Student: What is the target, and where does the binder sit on it?

Tutor: It is a carboxymuconolactone decarboxylase family protein from Chloroflexota. Our binder, a nanobody, meets a site made of helices and neighbouring loops, mainly through its CDR3.

Student: The target sequence is: MDTREARLERGRARRRELWGPEPPLDPSDPAYELQELMTEVLFGEVWSRPGLDVRSREIATLAALTVLGREPQLRSHIQAALNIGLTRQEITEILMQMAFYGGLPAALNALRVAREVFTERGIQAERLS

The starting nanobody, numbered sequentially rather than by an antibody scheme, is: QVQLQESGGGLVQAGGSLRLSCAASGTLKYIYRMGWYRQAPGKERELVAGIKSDGSIKYADSVKGRFTISRDNAKNTVYLQMNSLKPEDTAVYYCAVLKWEYDGMWYKKLYWGQGTQVTVSS

Predicted complex (target, then binder):
């Protein structure tokens, strides 16, 4: 039987794979309990299911965040995509393709976010683990 | 909100030295790295030196052995000692802070100072 604690531990490990060590969220933050639920269920269950690998899940997530215009989350997931081995060219192709499913402004905004992350990483190319 | 104030730029002859300072203020929780970037005319902005919160340091290959980055954690101030300056070091030097931000998810964001001109004459 899969316990809540086991799901949380698995979710934390998945998050470390995607982003490395993250700062702790303040328990008084209004989103604290929702973030714990995301760790448990989104990352501990959904992202940990064997039927789709982490790389493919990140691709699907980038597409959704682009179409929906969720720029802070998109920035976080572009950083995760680079961490797990997606190339700058692959990320660009994913975002550009969304112009034809979510509209040109959504794709152009997403490409601006990607450019900002690439600039950060390109200037720091040798320091990503 | 992070505010960065640079000082120490100027004109210097080749072989000379300059020391840049950058004081950070504002919301300084969750700093991942502080550092220096530079941008020469017609070129892309590039990292010169960075120091992570754990003390690890990285230099651009072009400045290794000539530049030294250091940090005063109590003052949230980063320094760049630039020795043996060459004309190709001529650029606007920008202080930068890379910090974690939270808006439903953690992400890193790079904050910039206004820049200080460094000109190295031959």
């Amino acid at each position: 039987m899969d316990t809540r604690e086991a799901r949380l531990e698995r979710g934390r490990a998945r998050r470390r794979e995607l982003w490395g060590p993250e700062p702790p969220l303040d328990p008084s933050d209004p989103a604290y309990e929702l973030q714990e639920l995301m760790t448990e269920v989104l990352f501990g269950e959904v992202w940990s299911r064997p039927g789709l690998d982490v790389r493919s899940r990140e691709i699907a997530t980038l597409a959704a965040l682009t179409v929906l215009g969720r720029e802070p989350q998109l920035r976080s997931h572009i950083q995760a995509a680079l961490n797990i081995g997606l190339t700058r060219q692959e990320i660009t192709e994913i975002l550009m393709q969304m112009a034809f499913y979510g509209g040109l402004p959504a794709a152009l905004n997403a490409l601006r976010v990607a450019r900002e992350v690439f600039t950060e990483r390109g200037i720091q190319a040798e320091r990503l683990s | 909100q992070v505010q960065l104030q640079e000082s120490g730029g100027g004109l210097v002859q080749a072989g000379g030295s300059l020391r840049l300072s950058c004081a950070a203020s504002g919301t300084l929780k969750y700093i991942y790295r502080m550092g220096w970037y530079r941008q020469a005319p017609g070129k892309e902005r590039e990292l010169v030196a960075g120091i992570k919160s754990d003390g690890s340091i990285k230099y651009a290959d072009s400045v290794k052995g000539r530049f030294t980055i250091s940090r005063d954690n109590a003052k949230n101030t980063v320094y760049l000692q630039m020795n043996s300056l060459k004309p190709e070091d001529t650029a606007v030097y920008y202080c930068a802070v890379l910090k974690w931000e939270y808006d439903g998810m953690w992400y890193k964001k790079l904050y910039w100072g206004q820049g200080t001109q460094v000109t190295v004459s031959s």

Tutor: All structures and binding effects here are predictions, so experiments could disagree. Each candidate is built on and compared with the baseline, the best design so far.

Student: If we make Tyr107→Phe in CDR3, do we lose affinity?

Tutor: No, predicted affinity is kept. The ring still lies against the target's Arg75 and Ser76. It loses the target's Pro72, while the binder's Met105 picks up Ser76. The hydroxyl seems dispensable in this setting, but the baseline keeps tyrosine.

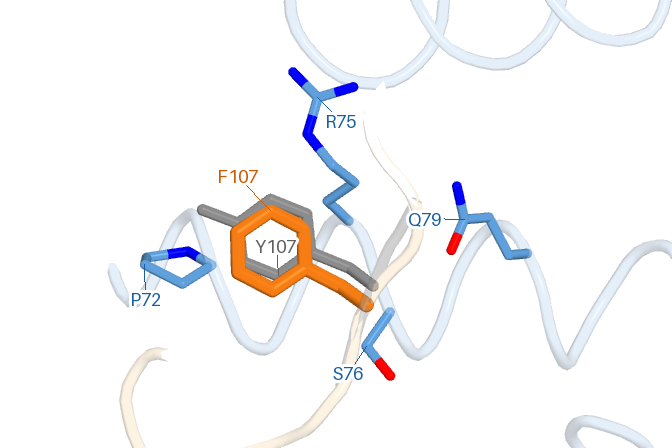
Tyr107→Phe beside target Pro72, Arg75, Ser76 and Gln79, with the old side chain gray, the new one orange and target residues blue. The close-ups each come from a single predicted structure, whose polar contacts are dashed; the description keeps to bonds found in a majority of the models.

Student: Would swapping the baseline for the Lys58→Arg candidate, in CDR2, improve our hit?

Tutor: No, it is predicted to be a lateral change, so the baseline stands. Lysine grazes the target's Glu126 and arginine grazes its Arg121. Such marginal contacts probably contribute little.

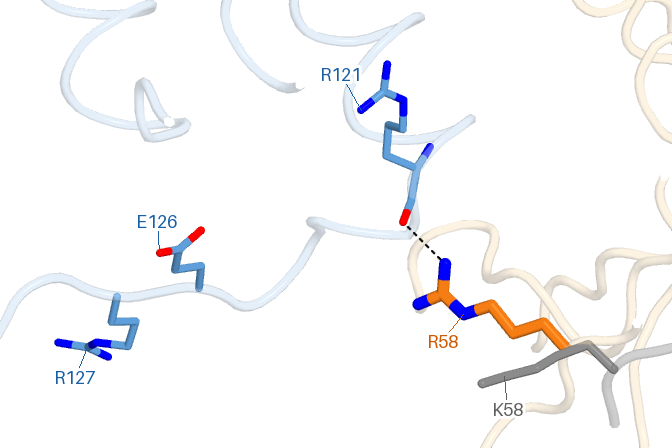
Lys58→Arg with target Arg121, Glu126 and Arg127.

Student: Does Tyr107→Glu with Leu110→Val, both in CDR3, hurt or help binding?

Tutor: It hurts in the prediction. Tyrosine rested on the target's Pro72, Arg75 and Ser76, and leucine brushed its Glu120, but this candidate cannot be placed reliably. Losing the ring is a plausible cause, though the substitutions are not separated.

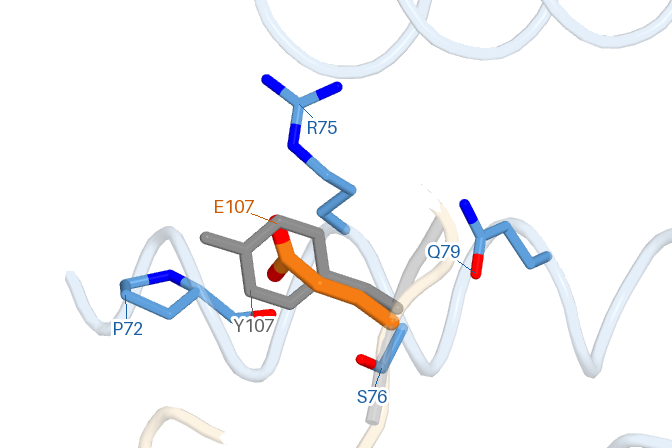
Tyr107→Glu with target Pro72, Arg75, Ser76 and Gln79.

Student: If we make Lys58→Met together with Tyr102→Ile in CDR3, do we lose affinity?

Tutor: No, we gain a great deal of predicted affinity, and this becomes the baseline. Met58 has no lasting target contact. Tyr102 packed against the target's Leu25 and Gln35 and hydrogen-bonded to Gln35, whereas isoleucine only skims them. Elsewhere, the binder's Tyr37 gains packing on Thr119, and its Met105 on Met38. The nanobody may settle better without the bulky ring, but neither substitution can take the credit alone.

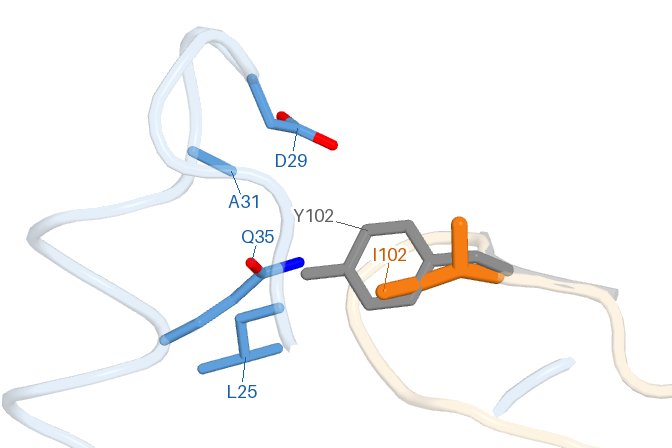
Tyr102→Ile with target Leu25, Asp29, Ala31 and Gln35.

Student: Would a candidate with Tyr30→Arg in CDR1 and Leu110→Ile improve our hit?

Tutor: No, the computed change is lateral, and we take neither. Arginine rests on the target's Pro23 as tyrosine did, and isoleucine lies against its Glu120 as leucine now does. The binder's Arg45 also reaches Thr119. Both positions appear to allow some variety when packing survives.

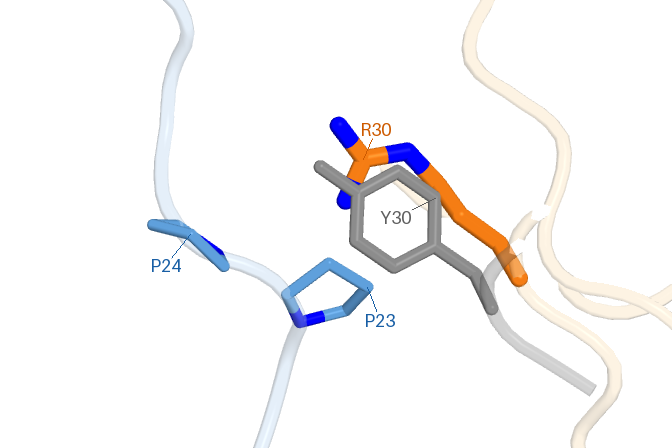
Tyr30→Arg with target Pro23 and Pro24.

Student: Say whether Arg33→Leu in CDR1 hurts or helps.

Tutor: It hurts predicted binding badly. In the baseline, arginine hydrogen-bonds to the backbone of the target's Glu120, and with leucine no trustworthy binding arrangement emerges. Leucine is shorter and its side chain cannot donate a hydrogen bond, so it probably removes an anchor.

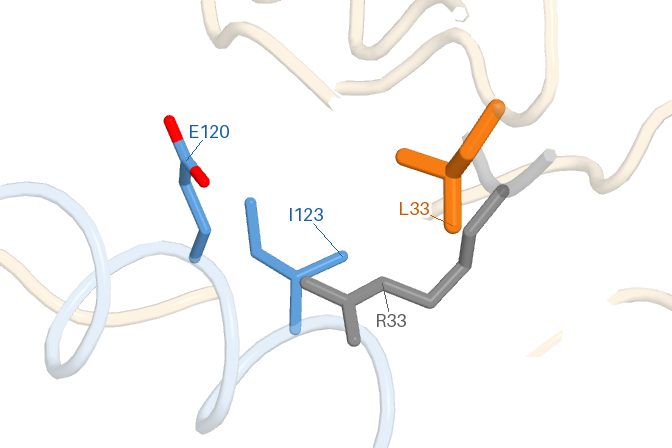
Arg33→Leu with target Glu120 and Ile123.

Student: If we make Ile102→Asn, do we lose affinity?

Tutor: No, predicted affinity rises, and Asn102 joins the baseline. Isoleucine hardly reached the target's Leu25 and Gln35, while asparagine hydrogen-bonds to Gln35. The binder's Met105 also trades Met38 for Ser76. The original tyrosine bonded to Gln35 too, so the advantage may lie in making that bond with a compact side chain.

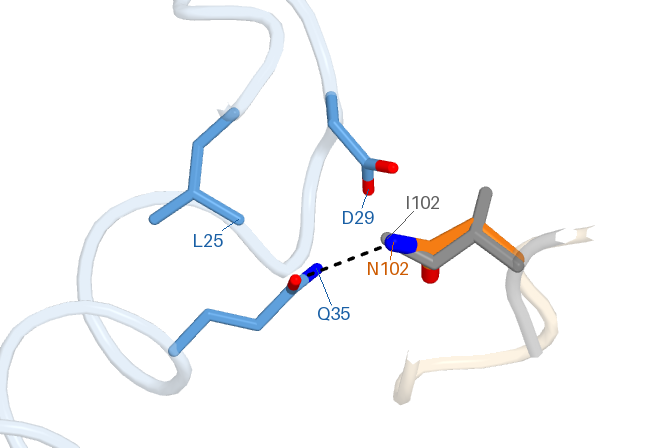
Ile102→Asn with target Leu25, Asp29 and Gln35.

Student: Would swapping in Tyr107→Arg with Leu110→Lys improve our hit?

Tutor: No, the prediction is a major setback. The old residues covered the target's Pro72, Arg75, Ser76 and Glu120, and the candidate has no dependable placement. A positive charge near the target's Arg75 could be unwelcome, but either substitution might be responsible.

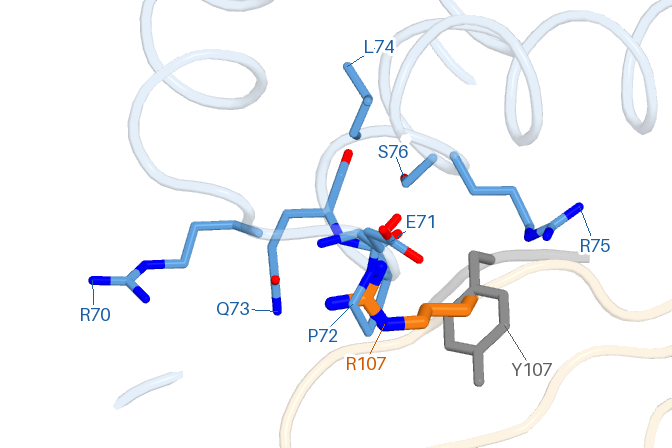
Tyr107→Arg, laid onto the earlier design's pose, with target Arg70, Glu71, Pro72, Gln73, Leu74, Arg75 and Ser76.

Student: Does Gly104→Gln in CDR3 hurt or help?

Tutor: It hurts modelled binding. Glycine lightly touches the target's Gln35 and Met38, while glutamine bonds to Gln35 through its own backbone. That contact does not explain the loss. Perhaps the loop needs a shape that glycine adopts more easily.

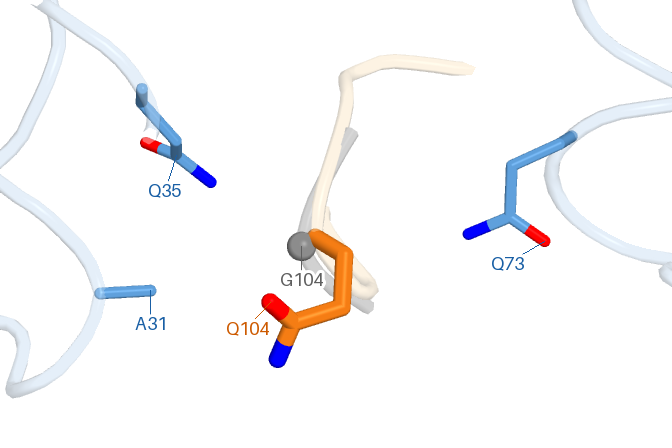
Gly104→Gln with target Ala31, Gln35 and Gln73.

Student: If we make Tyr107→Asn, do we lose affinity?

Tutor: Yes, predicted affinity falls. Asparagine keeps the packing on the target's Arg75 and Ser76 and bonds to the backbone of Pro72 and Ser76, while the binder's Gly104 gains a backbone bond to Gln35. However, the binder's Met105 leaves Trp19 and His77, and its Trp106 loses a backbone bond to Ser76. The new bonds apparently do not make up for unsettling the neighbours.

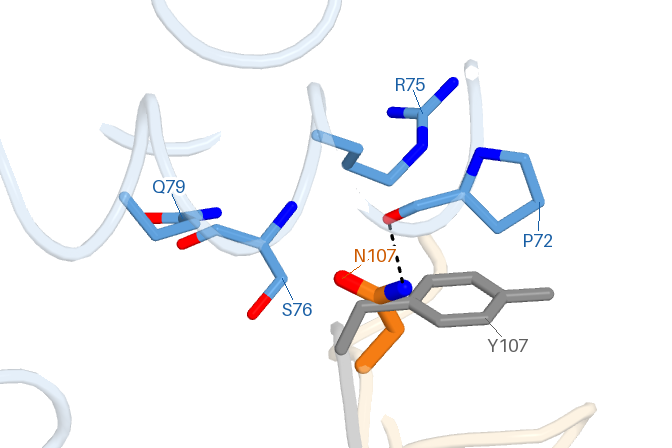
Tyr107→Asn with target Pro72, Arg75, Ser76 and Gln79.

Student: Would the Gly104→Ile candidate improve our hit?

Tutor: No, it is a predicted setback. Glycine's faint contacts again give way to a backbone bond with the target's Gln35, and the binder's Met105 shifts from Ser76 to Met38. Since polar and hydrophobic replacements both lose ground, having a side chain here may itself be the problem.

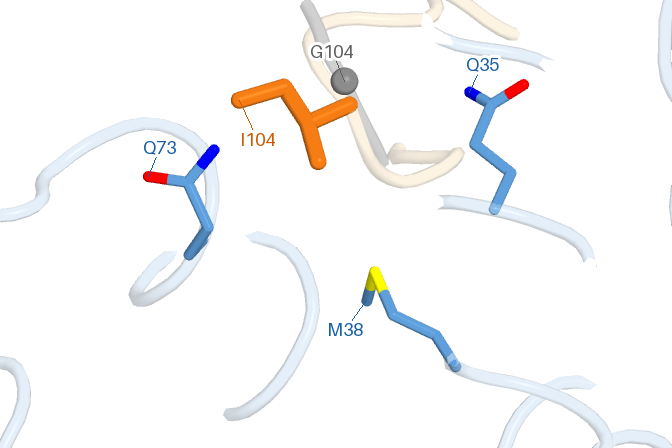
Gly104→Ile with target Gln35, Met38 and Gln73.

Student: Say whether Lys108→Leu in CDR3 hurts or helps.

Tutor: It hurts greatly in the prediction. Both residues bond through their backbone to the target's Gln79, but only lysine also packs against it. Leucine removes a positive charge near the target's Arg121, which might have seemed useful. Lysine's long, flexible chain may matter more than that repulsion.

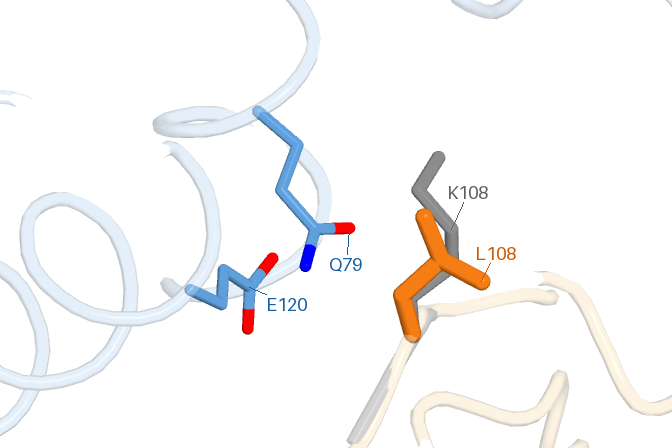
Lys108→Leu with target Gln79 and Glu120.

Student: If we make Leu98→Gln in CDR3, do we lose affinity?

Tutor: Yes, predicted affinity falls sharply. Leucine packs against the target's Glu120, and glutamine hydrogen-bonds to it instead. The binder's Tyr37 gains packing on Glu120 but loses its bond to the Thr119 backbone. Even beside a charged residue, nonpolar contact can be preferable, perhaps because polar groups must shed water to pair up.

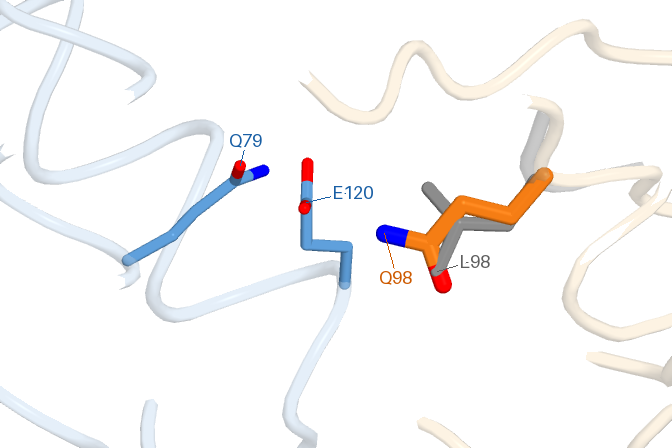
Leu98→Gln with target Gln79 and Glu120.

Student: Would Asp103→Ser with Gly104→Asp, both in CDR3, improve our hit?

Tutor: No, it is a large computed setback. Asp103 rested on the target's Pro72, whereas serine only brushes Pro72 and Gln73. The new Asp104 packs against Gln73 and bonds to it. The result fits a preference for glycine at 104, though weaker packing at 103 could also contribute.

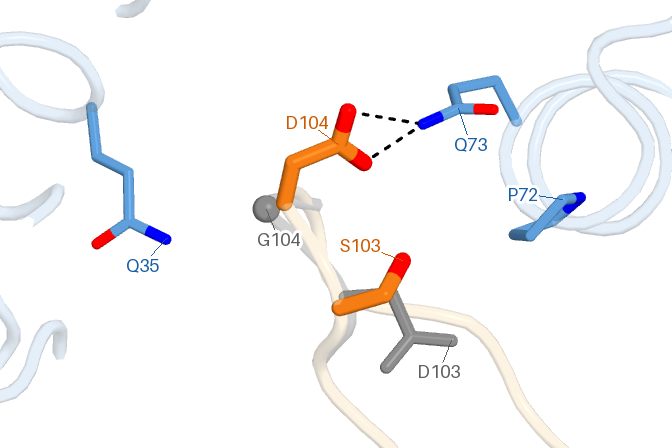
Asp103→Ser and Gly104→Asp with target Gln35, Pro72 and Gln73.

Student: Does Tyr107→Phe hurt or help on the present baseline?

Tutor: This time it hurts predicted binding. Phenylalanine again keeps the target's Arg75 and Ser76 and loses Pro72, while the binder's Gly104 gains a backbone bond to Gln35. The contacts do not show why it now costs something, but a substitution that is neutral in one background need not be in another.

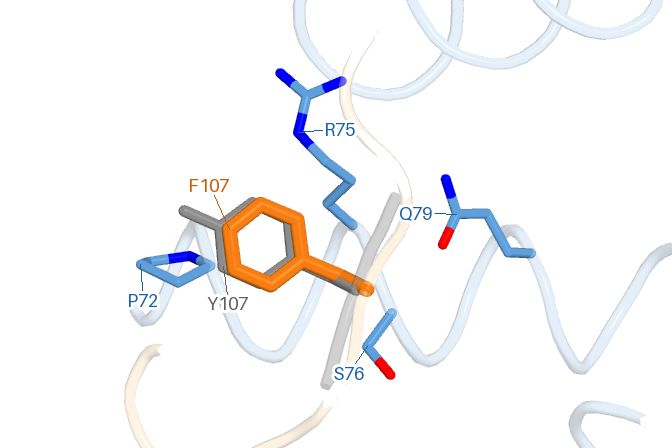
Tyr107→Phe with target Pro72, Arg75, Ser76 and Gln79.

Student: If we make Tyr30→Asn and Lys108→Phe, do we lose affinity?

Tutor: Yes, heavily in the prediction. Tyrosine lay on the target's Pro23 and lysine engaged its Gln79, but the candidate finds no convincing fit. That echoes the earlier loss of Lys108, although shortening residue 30 may share the blame.

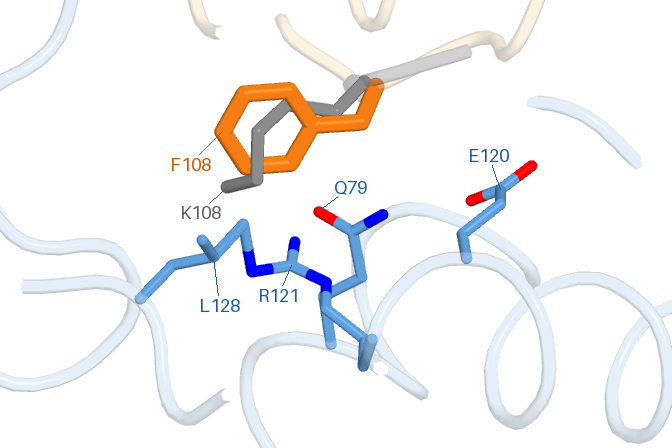
Lys108→Phe with target Gln79, Glu120, Arg121 and Leu128.

Student: Would the Tyr107→Leu candidate improve our hit?

Tutor: No, it is a severe predicted setback. Leucine still packs on the target's Pro72 and Ser76 but loses Arg75. Hydrophobicity alone seems insufficient, and a flat ring probably suits the arginine better. Asparagine and phenylalanine kept that contact and lost less, though tyrosine outdoes both on this baseline.

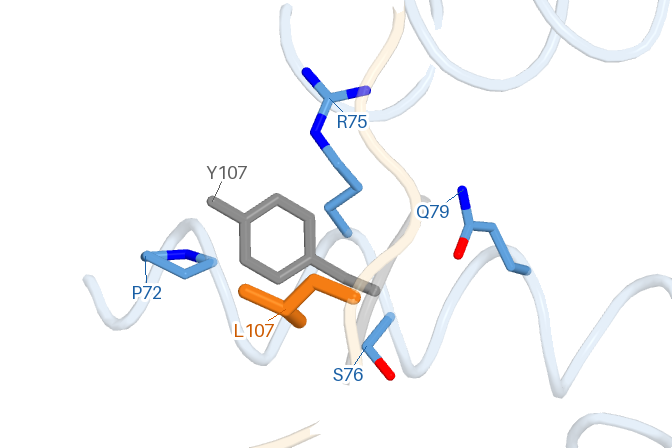
Tyr107→Leu with target Pro72, Arg75, Ser76 and Gln79.

Student: Say whether Lys109→Phe in CDR3 hurts or helps.

Tutor: It helps predicted binding, and we carry it forward. Lysine had no persistent target contact, whereas phenylalanine packs against the target's Arg75. Aromatic rings pair well with arginine, and removing a nearby positive charge may help too.

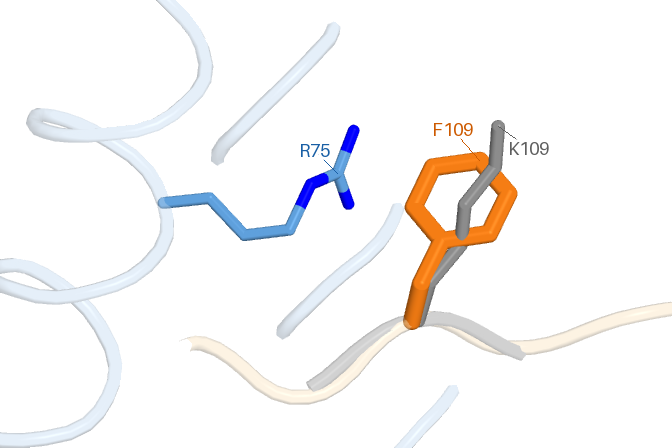
Lys109→Phe with target Arg75.

Student: Which design is best overall?

Tutor: That last candidate, which carries Lys58→Met, Tyr102→Asn and Lys109→Phe relative to the start. It is predicted to bind far better than the starting nanobody, with a confidently modelled interface.

Its sequence is: QVQLQESGGGLVQAGGSLRLSCAASGTLKYIYRMGWYRQAPGKERELVAGIKSDGSIMYADSVKGRFTISRDNAKNTVYLQMNSLKPEDTAVYYCAVLKWENDGMWYKFLYWGQGTQVTVSS

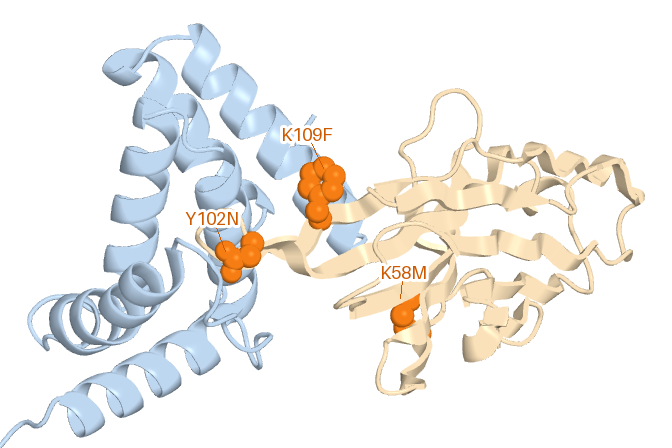
The final complex, with the target pale blue, the binder pale orange and side chains that differ from the start as orange spheres.

Student: So what does this target want from a binder?

Tutor: The predictions favor aromatic cover around the target's Arg75, from Phe109 and from Tyr107, which also spans Pro72 and Ser76. They favor a compact hydrogen-bonding residue at binder position 102 facing Gln35, glycine at 104, and lysine at 108 beside Gln79. Around the target's Glu120, they favor Arg33 bonding to the backbone and Leu98 providing nonpolar packing, supported by Leu110 and the framework's Tyr37.

The binder's Trp100 and Trp106 lie on the target's Glu22 and Pro23, and its Met105 sits against Trp19, Gln73, Ser76 and His77. No candidate replaces them, so their importance is inferred from contacts alone. Met58 arrives in a pair and has no demonstrated benefit of its own.

The predictions argue against losing the ring at 107, adding a side chain at 104, putting leucine at 33 or 108, or putting glutamine at 98. An extra hydrogen bond is not enough to justify a substitution, especially when it disturbs packing or neighbouring contacts.